The target is the large ribosomal subunit protein eL22 of Hamiltosporidium. Its site is made up mostly of loops, with some helix and strand, and is met by a helical minibinder of 94 residues. All structures and changes in binding described here are computed rather than observed.

Target sequence: MSTIAAPKPLNNYEVDCSNLVKDNLLSVSEFLEFMQANMKINRKTNNLTENISLSTSGASLKIENISGVRVNKRYIKYLSNKFLYQKQLRDWVRVVSGGKECYKMEYFNVEKGKDE

Starting binder sequence: SDYFSLEERRRIARKLKRRMLRIAEEVLREEEPENYEEELREARRKIEEFAEEVVKARFDRMIMRRFGEFNRKVISEKLAAKVLEAFLEVVREQ

A model of the two together, with the target as the first chain:
């Protein structure tokens, strides 16, 4: 009974902002600052650096788990949408799955297959 | 997720054109590019094209995509940031 499960691997996440960064609509460094100020670990905001490393890589925000503290993927989406709301972009930009443990910011599709 | 009427789009386009042209003149004058007149003329052309796209947009969300395409092509980050701020203010005001 005591050997039921191995520890789960650390959850690392990425938010790909390239679609908006290339259009000069947002700054990944601003997004990083927002995440530093707003992300809560165990319901506290000021213990982030002991548990989570936030960095930028090109047009992506990287969220790396240092301590093995539990961080849900959906929480990353929630904070990303909150940032977009603060930037007044929420009406035109959505956060979608970008693959394994990855989100991507995309414009809403208005007319599928027709760009004009 | 609302649609702008044709008259609202025309009003938005006029406001955007006026504000963006003023911003372009200010930024280019401060940056003192080698070919100021050529760069200002090109900025005016792009702003006029974007204003036409605003009037033609069938959905509000098309306006943002067209703005992204416009803003990607501006020559400086300072201009792009100021133009974005103006765009969001005008669209919010309706």
């Amino acid at each position: 009974m005591s050997t039921i499960a191995a520890p789960k691997p650390l959850n690392n996440y990425e938010v790909d902002c390239s679609n908006l960064v290339k259009d000069n609509l947002l700054s990944v460094s601003e997004f990083l600052e927002f995440m530093q100020a707003n992300m809560k670990i165990n319901r506290k905001t000021n213990n982030l650096t002991e548990n989570i490393s936030l960095s930028t890589s090109g047009a992506s925000l990287k969220i790396e788990n240092i301590s093995g503290v539990r961080v849900n993927k959906r929480y990353i989406k929630y904070l990303s949408n909150k940032f977009l709301y603060q930037k007044q972009l929420r009406d035109w930009v959505r956060v979608v799955s970008g693959g394994k443990e990855c989100y991507k910011m995309e414009y809403f599709n208005v007319e599928k297959g027709k760009d004009e | 997720s609302d649609y702008f009427s044709l008259e609202e789009r025309r009003r938005i386009a006029r406001k955007l054109k006026r504000r963006m042209l003023r911003i372009a003149e200010e930024v280019l004058r401060e940056e003192e590019p080698e070919n100021y007149e050529e760069e200002l003329r090109e900025a005016r052309r792009k702003i006029e094209e974007f204003a036409e796209e605003v009037v033609k947009a069938r959905f509000d969300r098309m306006i943002m995509r067209r703005f992204g395409e416009f803003n990607r092509k501006v020559i400086s980050e300072k201009l792009a940031a100021k133009v974005l701020e103006a765009f969001l203010e005008v669209v919010r005001e309706q």

Each design is built on and compared with the working design, initially the starting binder. The first carries R72E in binder helix 3, where the arginine lies against target K22 and forms a salt bridge with target D23. All told, the R72E variant is predicted to bind the target much more weakly. It has no reliable bound pose. Reversing the charge probably turns attraction to D23 into repulsion.

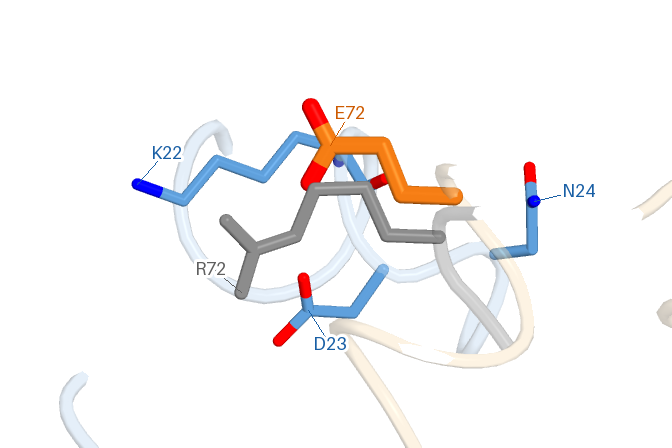
R72E laid onto the earlier pose near target K22, D23 and N24, with the old side chain gray, the new one orange and target residues blue. These views use one predicted model apiece and draw its polar contacts as dashes; the discussion ignores those that don't recur across predictions.

The next design pairs D60L with R66K, both in helix 3. Binder D60 only grazes target W92, and binder R66 has no consistent partner. With D60L and R66K, the predicted affinity falls sharply. The binder cannot be placed with confidence, and the sparse original contacts do not explain the loss.

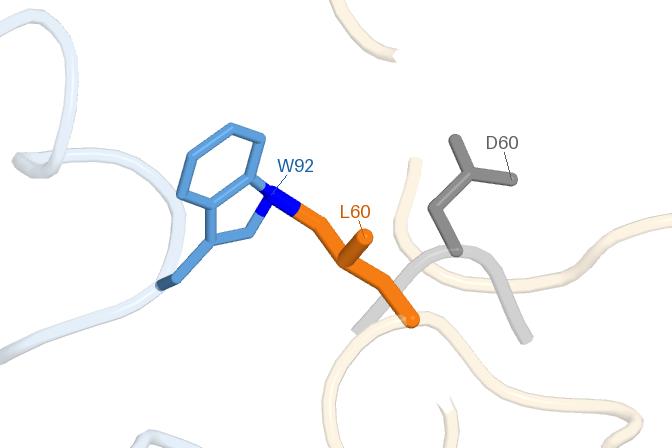
D60L beside target W92.

R61Y and L84E alter helices 3 and 4, respectively. Binder R61 hydrogen-bonds to the backbone of target D91 and rests on target W92 and F108, while binder L84 meets target L25. The pair appears strongly detrimental to modelled binding. No dependable complex emerges. A carboxylate facing leucine is plausibly costly, although the tyrosine may also be responsible.

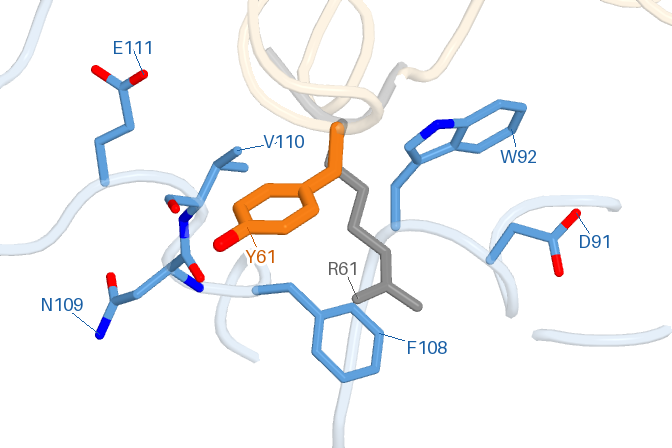
R61Y laid onto the earlier pose, with target D91, W92 and F108 through E111.

Another design combines R72N, at the arginine that contacts target K22 and D23, with A80H, at a helix 4 alanine lying against target N24. All told, this variant is expected to bind more weakly. Its placement is uncertain. Asparagine cannot form the salt bridge and histidine may crowd N24, but their effects cannot be separated.

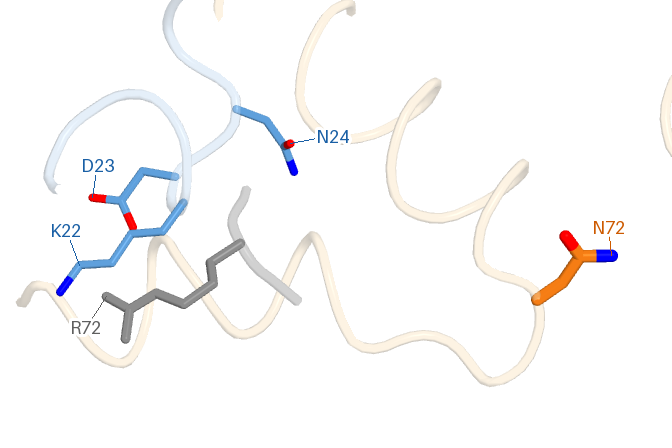
R72N laid onto the earlier pose near target K22, D23 and N24.

M62K replaces a helix 3 methionine that sits against target V110, and L84M replaces the leucine facing target L25. With both substitutions, the computed affinity drops steeply. The bound arrangement is unresolved. Either change could disturb a nonpolar contact, one by adding charge and the other by altering shape.

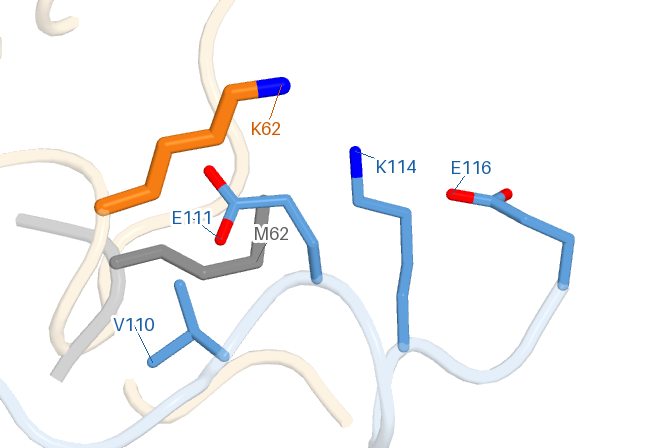
M62K near target V110, E111, K114 and E116.

D60R and M62R put arginines into helix 3, where binder D60 brushes target W92 and binder M62 meets target V110. The pair appears beneficial to predicted binding, and this variant becomes the working design. R60 forms a salt bridge with target D91 and lies along W92, while R62 keeps the V110 contact and pairs with target D115. Arginine probably suits these positions because its aliphatic stem can cover a nonpolar neighbour while its charged tip reaches a carboxylate. The credit belongs to the two substitutions jointly.

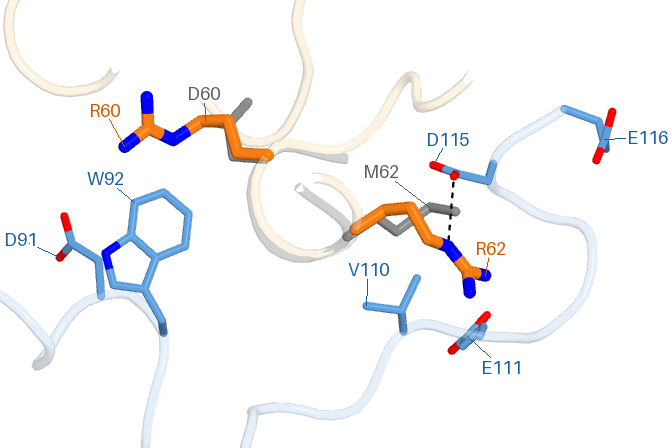
D60R and M62R with target D91, W92, V110 and D115.

L88Q changes a helix 4 leucine in light contact with target K87, Q88 and W92. All told, the L88Q variant is modelled as binding far more weakly. No trustworthy pose is found. Such faint contacts hardly account for the loss, though the leucine might also support the binder's own fold.

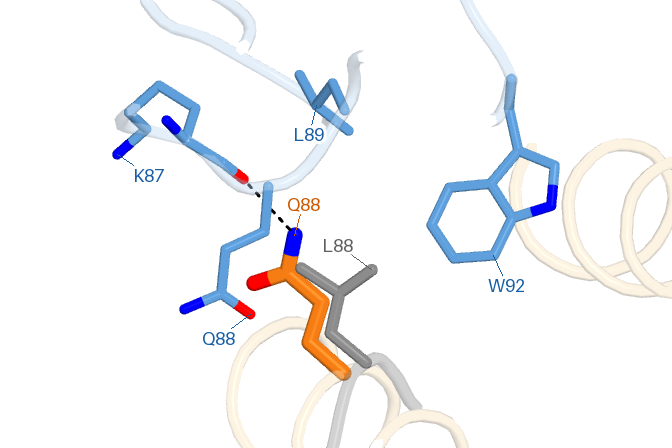
L88Q near target K87, Q88, L89 and W92.

R58A shortens a binder loop residue that skims target D115 and E116. With R58A, the expected affinity falls. The alanine retains only a marginal contact with D115. The arginine may have offered longer-range attraction to this acidic end of the target.

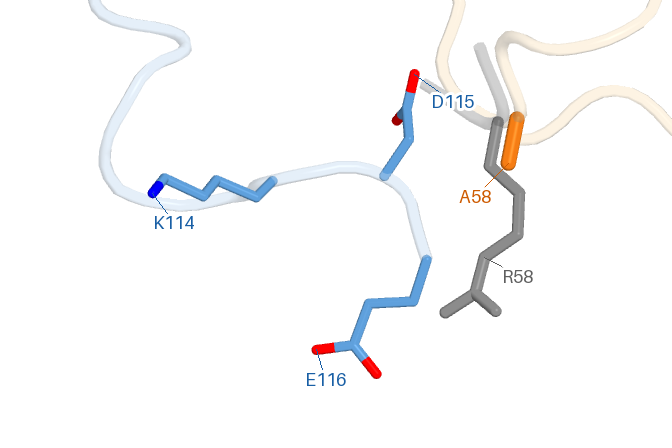
R58A near target K114, D115 and E116.

R62K is next combined with M64R. Binder R62 touches target V110 and pairs with target D115, while binder M64, also in helix 3, rests on target W92 and Y107. The combination appears highly detrimental to computed binding. The binder's position is left in doubt. Burying a charge at position 64 may be unfavorable, and the shorter lysine may also contribute.

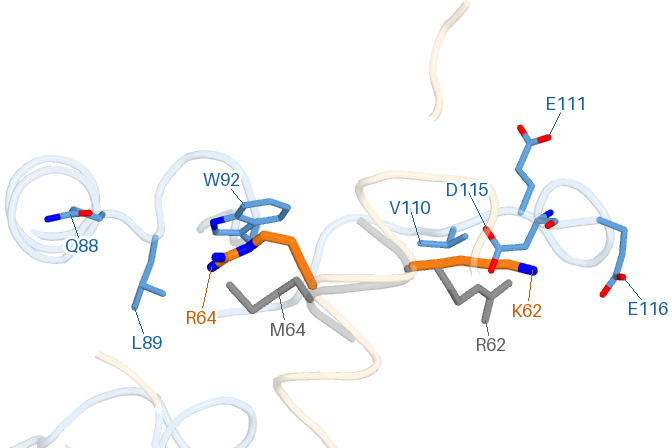
R62K and M64R laid onto the earlier pose, with target L89, W92, V110 and D115.

R65A removes a helix 3 side chain that lies against target Y107. All told, the R65A variant is predicted to bind much more weakly. It lacks a well-defined pose. Alanine is presumably too short to reach the tyrosine ring.

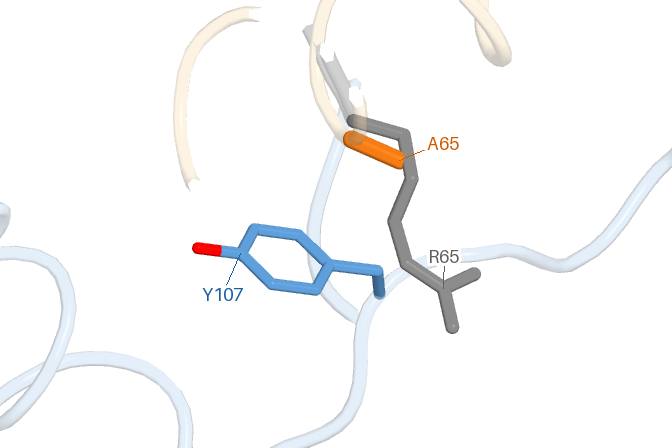
R65A beside target Y107.

L88W enlarges the leucine that grazes target K87, Q88 and W92. With L88W, the modelled affinity falls a long way. The complex is again uncertain. Since both a polar and a bulky replacement fare poorly, the position may need a nonpolar residue of about leucine's size.

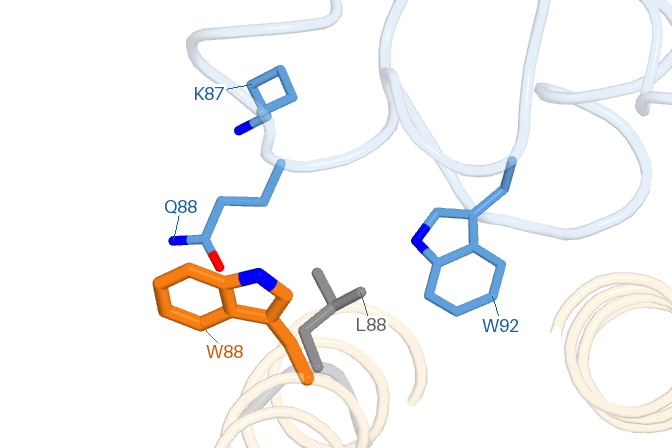
L88W laid onto the earlier pose near target K87, Q88 and W92.

R61Y is now paired with R72K. In the working design, binder R61 rests on target F108, and binder R72 forms its salt bridge with target D23 while lying against the like-charged target K22. The pair appears very unfavorable to predicted binding. No reliable placement results. Keeping a positive charge at position 72 is not enough here, but R61Y could be the cause, so lysine cannot be judged alone.

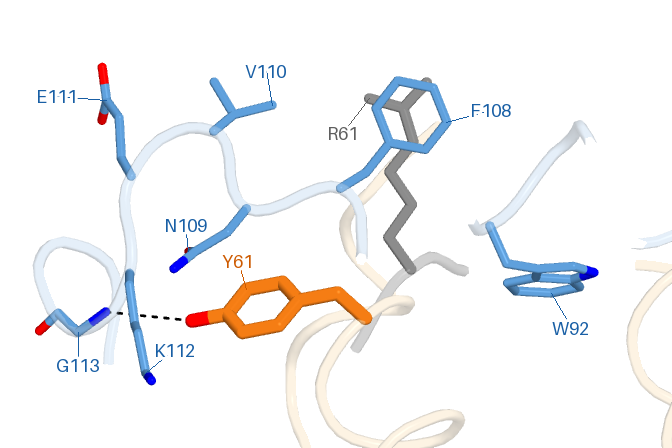
R61Y with target W92 and F108 through G113.

R72H alone replaces the same arginine beside target K22 and D23. All told, the R72H variant is expected to bind far more weakly. Its binding mode is unresolved. Histidine is shorter and mostly neutral, so it probably cannot sustain the pairing with D23.

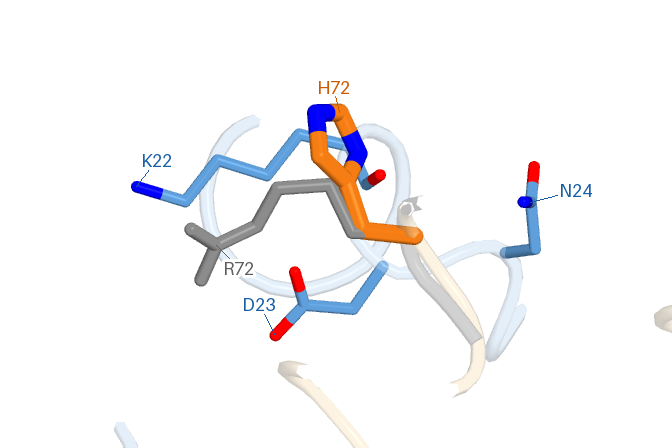
R72H laid onto the earlier pose near target K22, D23 and N24.

V91M changes a helix 4 valine that rests on target W92. With V91M, the computed affinity rises, and the substitution joins the working design. Methionine meets the same tryptophan, so no new partner explains the gain. Its flexible side chain may fit the ring better, and it generally favors a helix more than valine does.

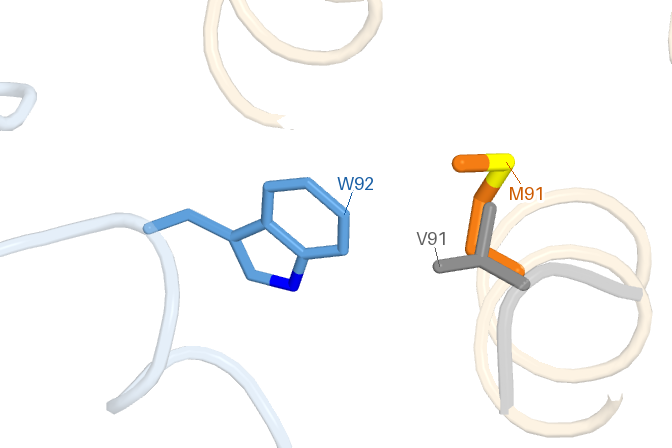
V91M beside target W92.

R72W places an indole where arginine contacts target K22 and pairs with target D23. R72W appears strongly detrimental to modelled binding. The binder has no dependable pose. A large, uncharged ring is likely a poor match for this charged patch.

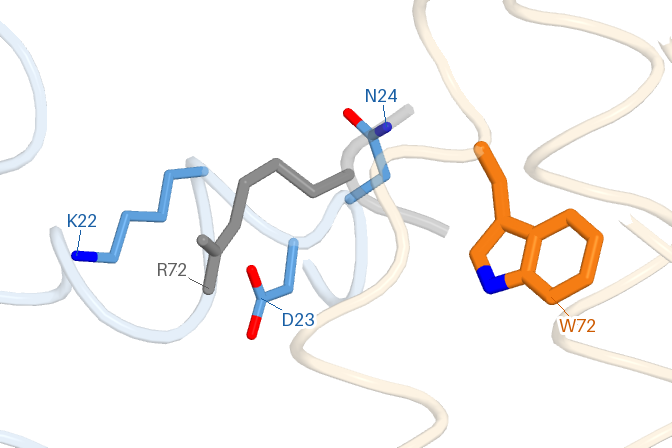
R72W laid onto the earlier pose near target K22, D23 and N24.

G68K adds a side chain in helix 3, where glycine only just reaches target D23 and Y107. All told, the G68K variant is predicted to bind much more weakly. Lysine lies against both residues, but binder R61 loses its hydrogen bond to the target D91 backbone and its contact with target F108, and binder R65 leaves Y107. The lysine forms no salt bridge with D23, and its charge may unsettle the nearby arginines.

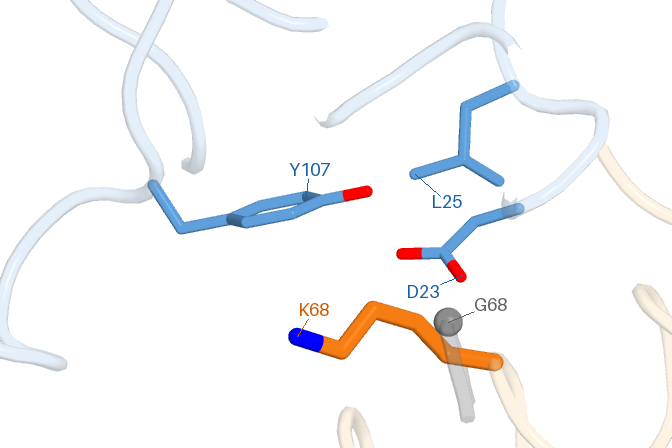
G68K near target D23, L25 and Y107.

M64E replaces the methionine that now sits among target L25, W92 and Y107. With M64E, the expected affinity falls sharply. No credible complex is obtained. A carboxylate probably pays heavily for shedding water among these side chains, consistent with the earlier design containing M64R.

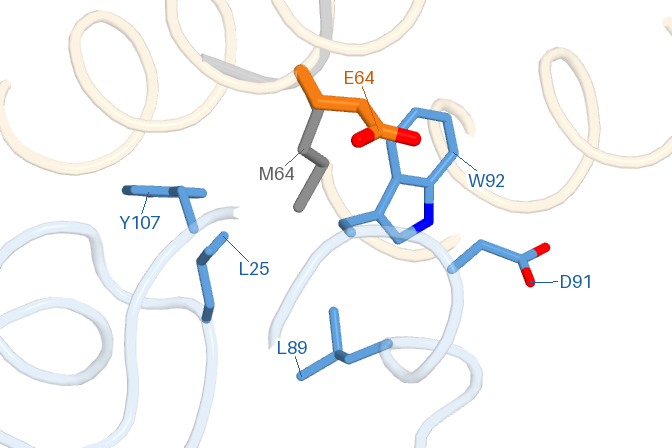
M64E laid onto the earlier pose, with target L25, D91, W92 and Y107.

G68I returns to the glycine that brushes target D23 and Y107. G68I appears strongly beneficial to predicted binding and is carried into the working design. Isoleucine lies against both residues, and the pose shifts. Binder R61 gives up target D91 and F108 for target V110 and E111, forming a backbone-to-backbone hydrogen bond with E111, while binder M64 leaves Y107. Because lysine reaches the same partners with the opposite result, the gain probably reflects compact, uncharged bulk and the accompanying rearrangement.

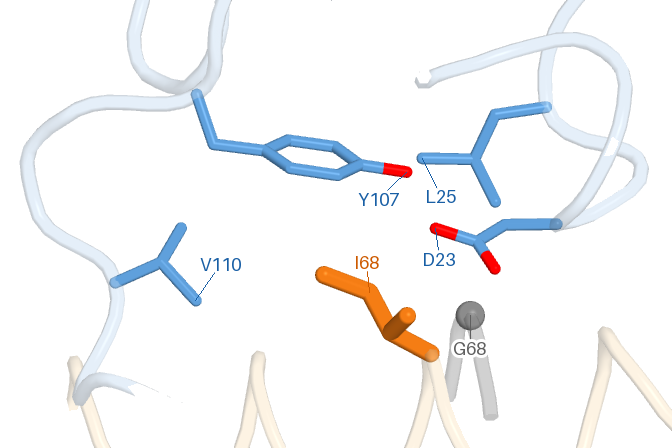
G68I near target D23, L25, Y107 and V110.

R72N is then made alone, at the arginine that pairs with target D23 close to target K22. All told, the R72N variant is computed to bind more weakly. Asparagine still touches D23 and hydrogen-bonds to it, but binder R65 loses its contact with target G113 and its salt bridge with target E116. A neutral hydrogen bond seems to replace the charge pair only in part.

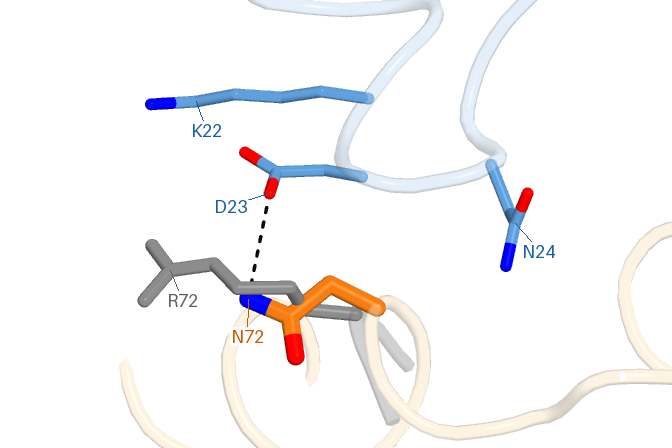
R72N near target K22, D23 and N24.

The best design overall carries D60R, M62R, G68I and V91M. It has a confidently modelled interface and is predicted to bind far more strongly than the starting binder.

Final binder sequence: SDYFSLEERRRIARKLKRRMLRIAEEVLREEEPENYEEELREARRKIEEFAEEVVKARFRRRIMRRFIEFNRKVISEKLAAKVLEAFLEVMREQ

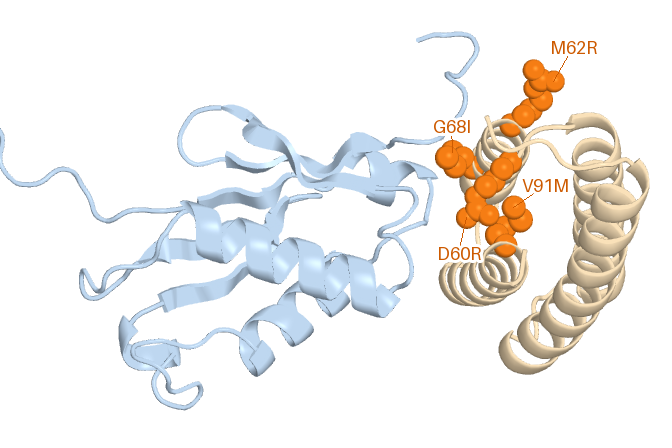
The whole final complex, with the target pale blue, the binder pale orange and the side chains that differ from the start as orange spheres.

The predictions favor a binder whose helix 3 presents arginines to the target's acidic residues. In the final model, binder R60, R62, R65 and R72 pair with target D91, E111, E116 and D23, respectively, with R62 having changed partner from D115. Binder R61 adds a backbone hydrogen bond to target E111, although it is only ever replaced alongside another residue. Arginine outranks every single substitution tried at position 72, and outranks alanine at positions 58 and 65.

Among these charges, the predictions favor medium-sized nonpolar side chains: binder I68 against target Y107 and D23, M64 against target W92 and V110, L84 against target L25, and L88 against target Q88 and L89. Methionine is preferred to valine at binder position 91, though it is not among the final model's main contacts. Binder N71 and V74 hydrogen-bond to target N24, and binder R92 to target Q88, but their importance is untested. The predictions argue against shortening the interface arginines, placing charge at positions 64 or 68 and possibly 84, and putting a polar or much larger side chain at position 88.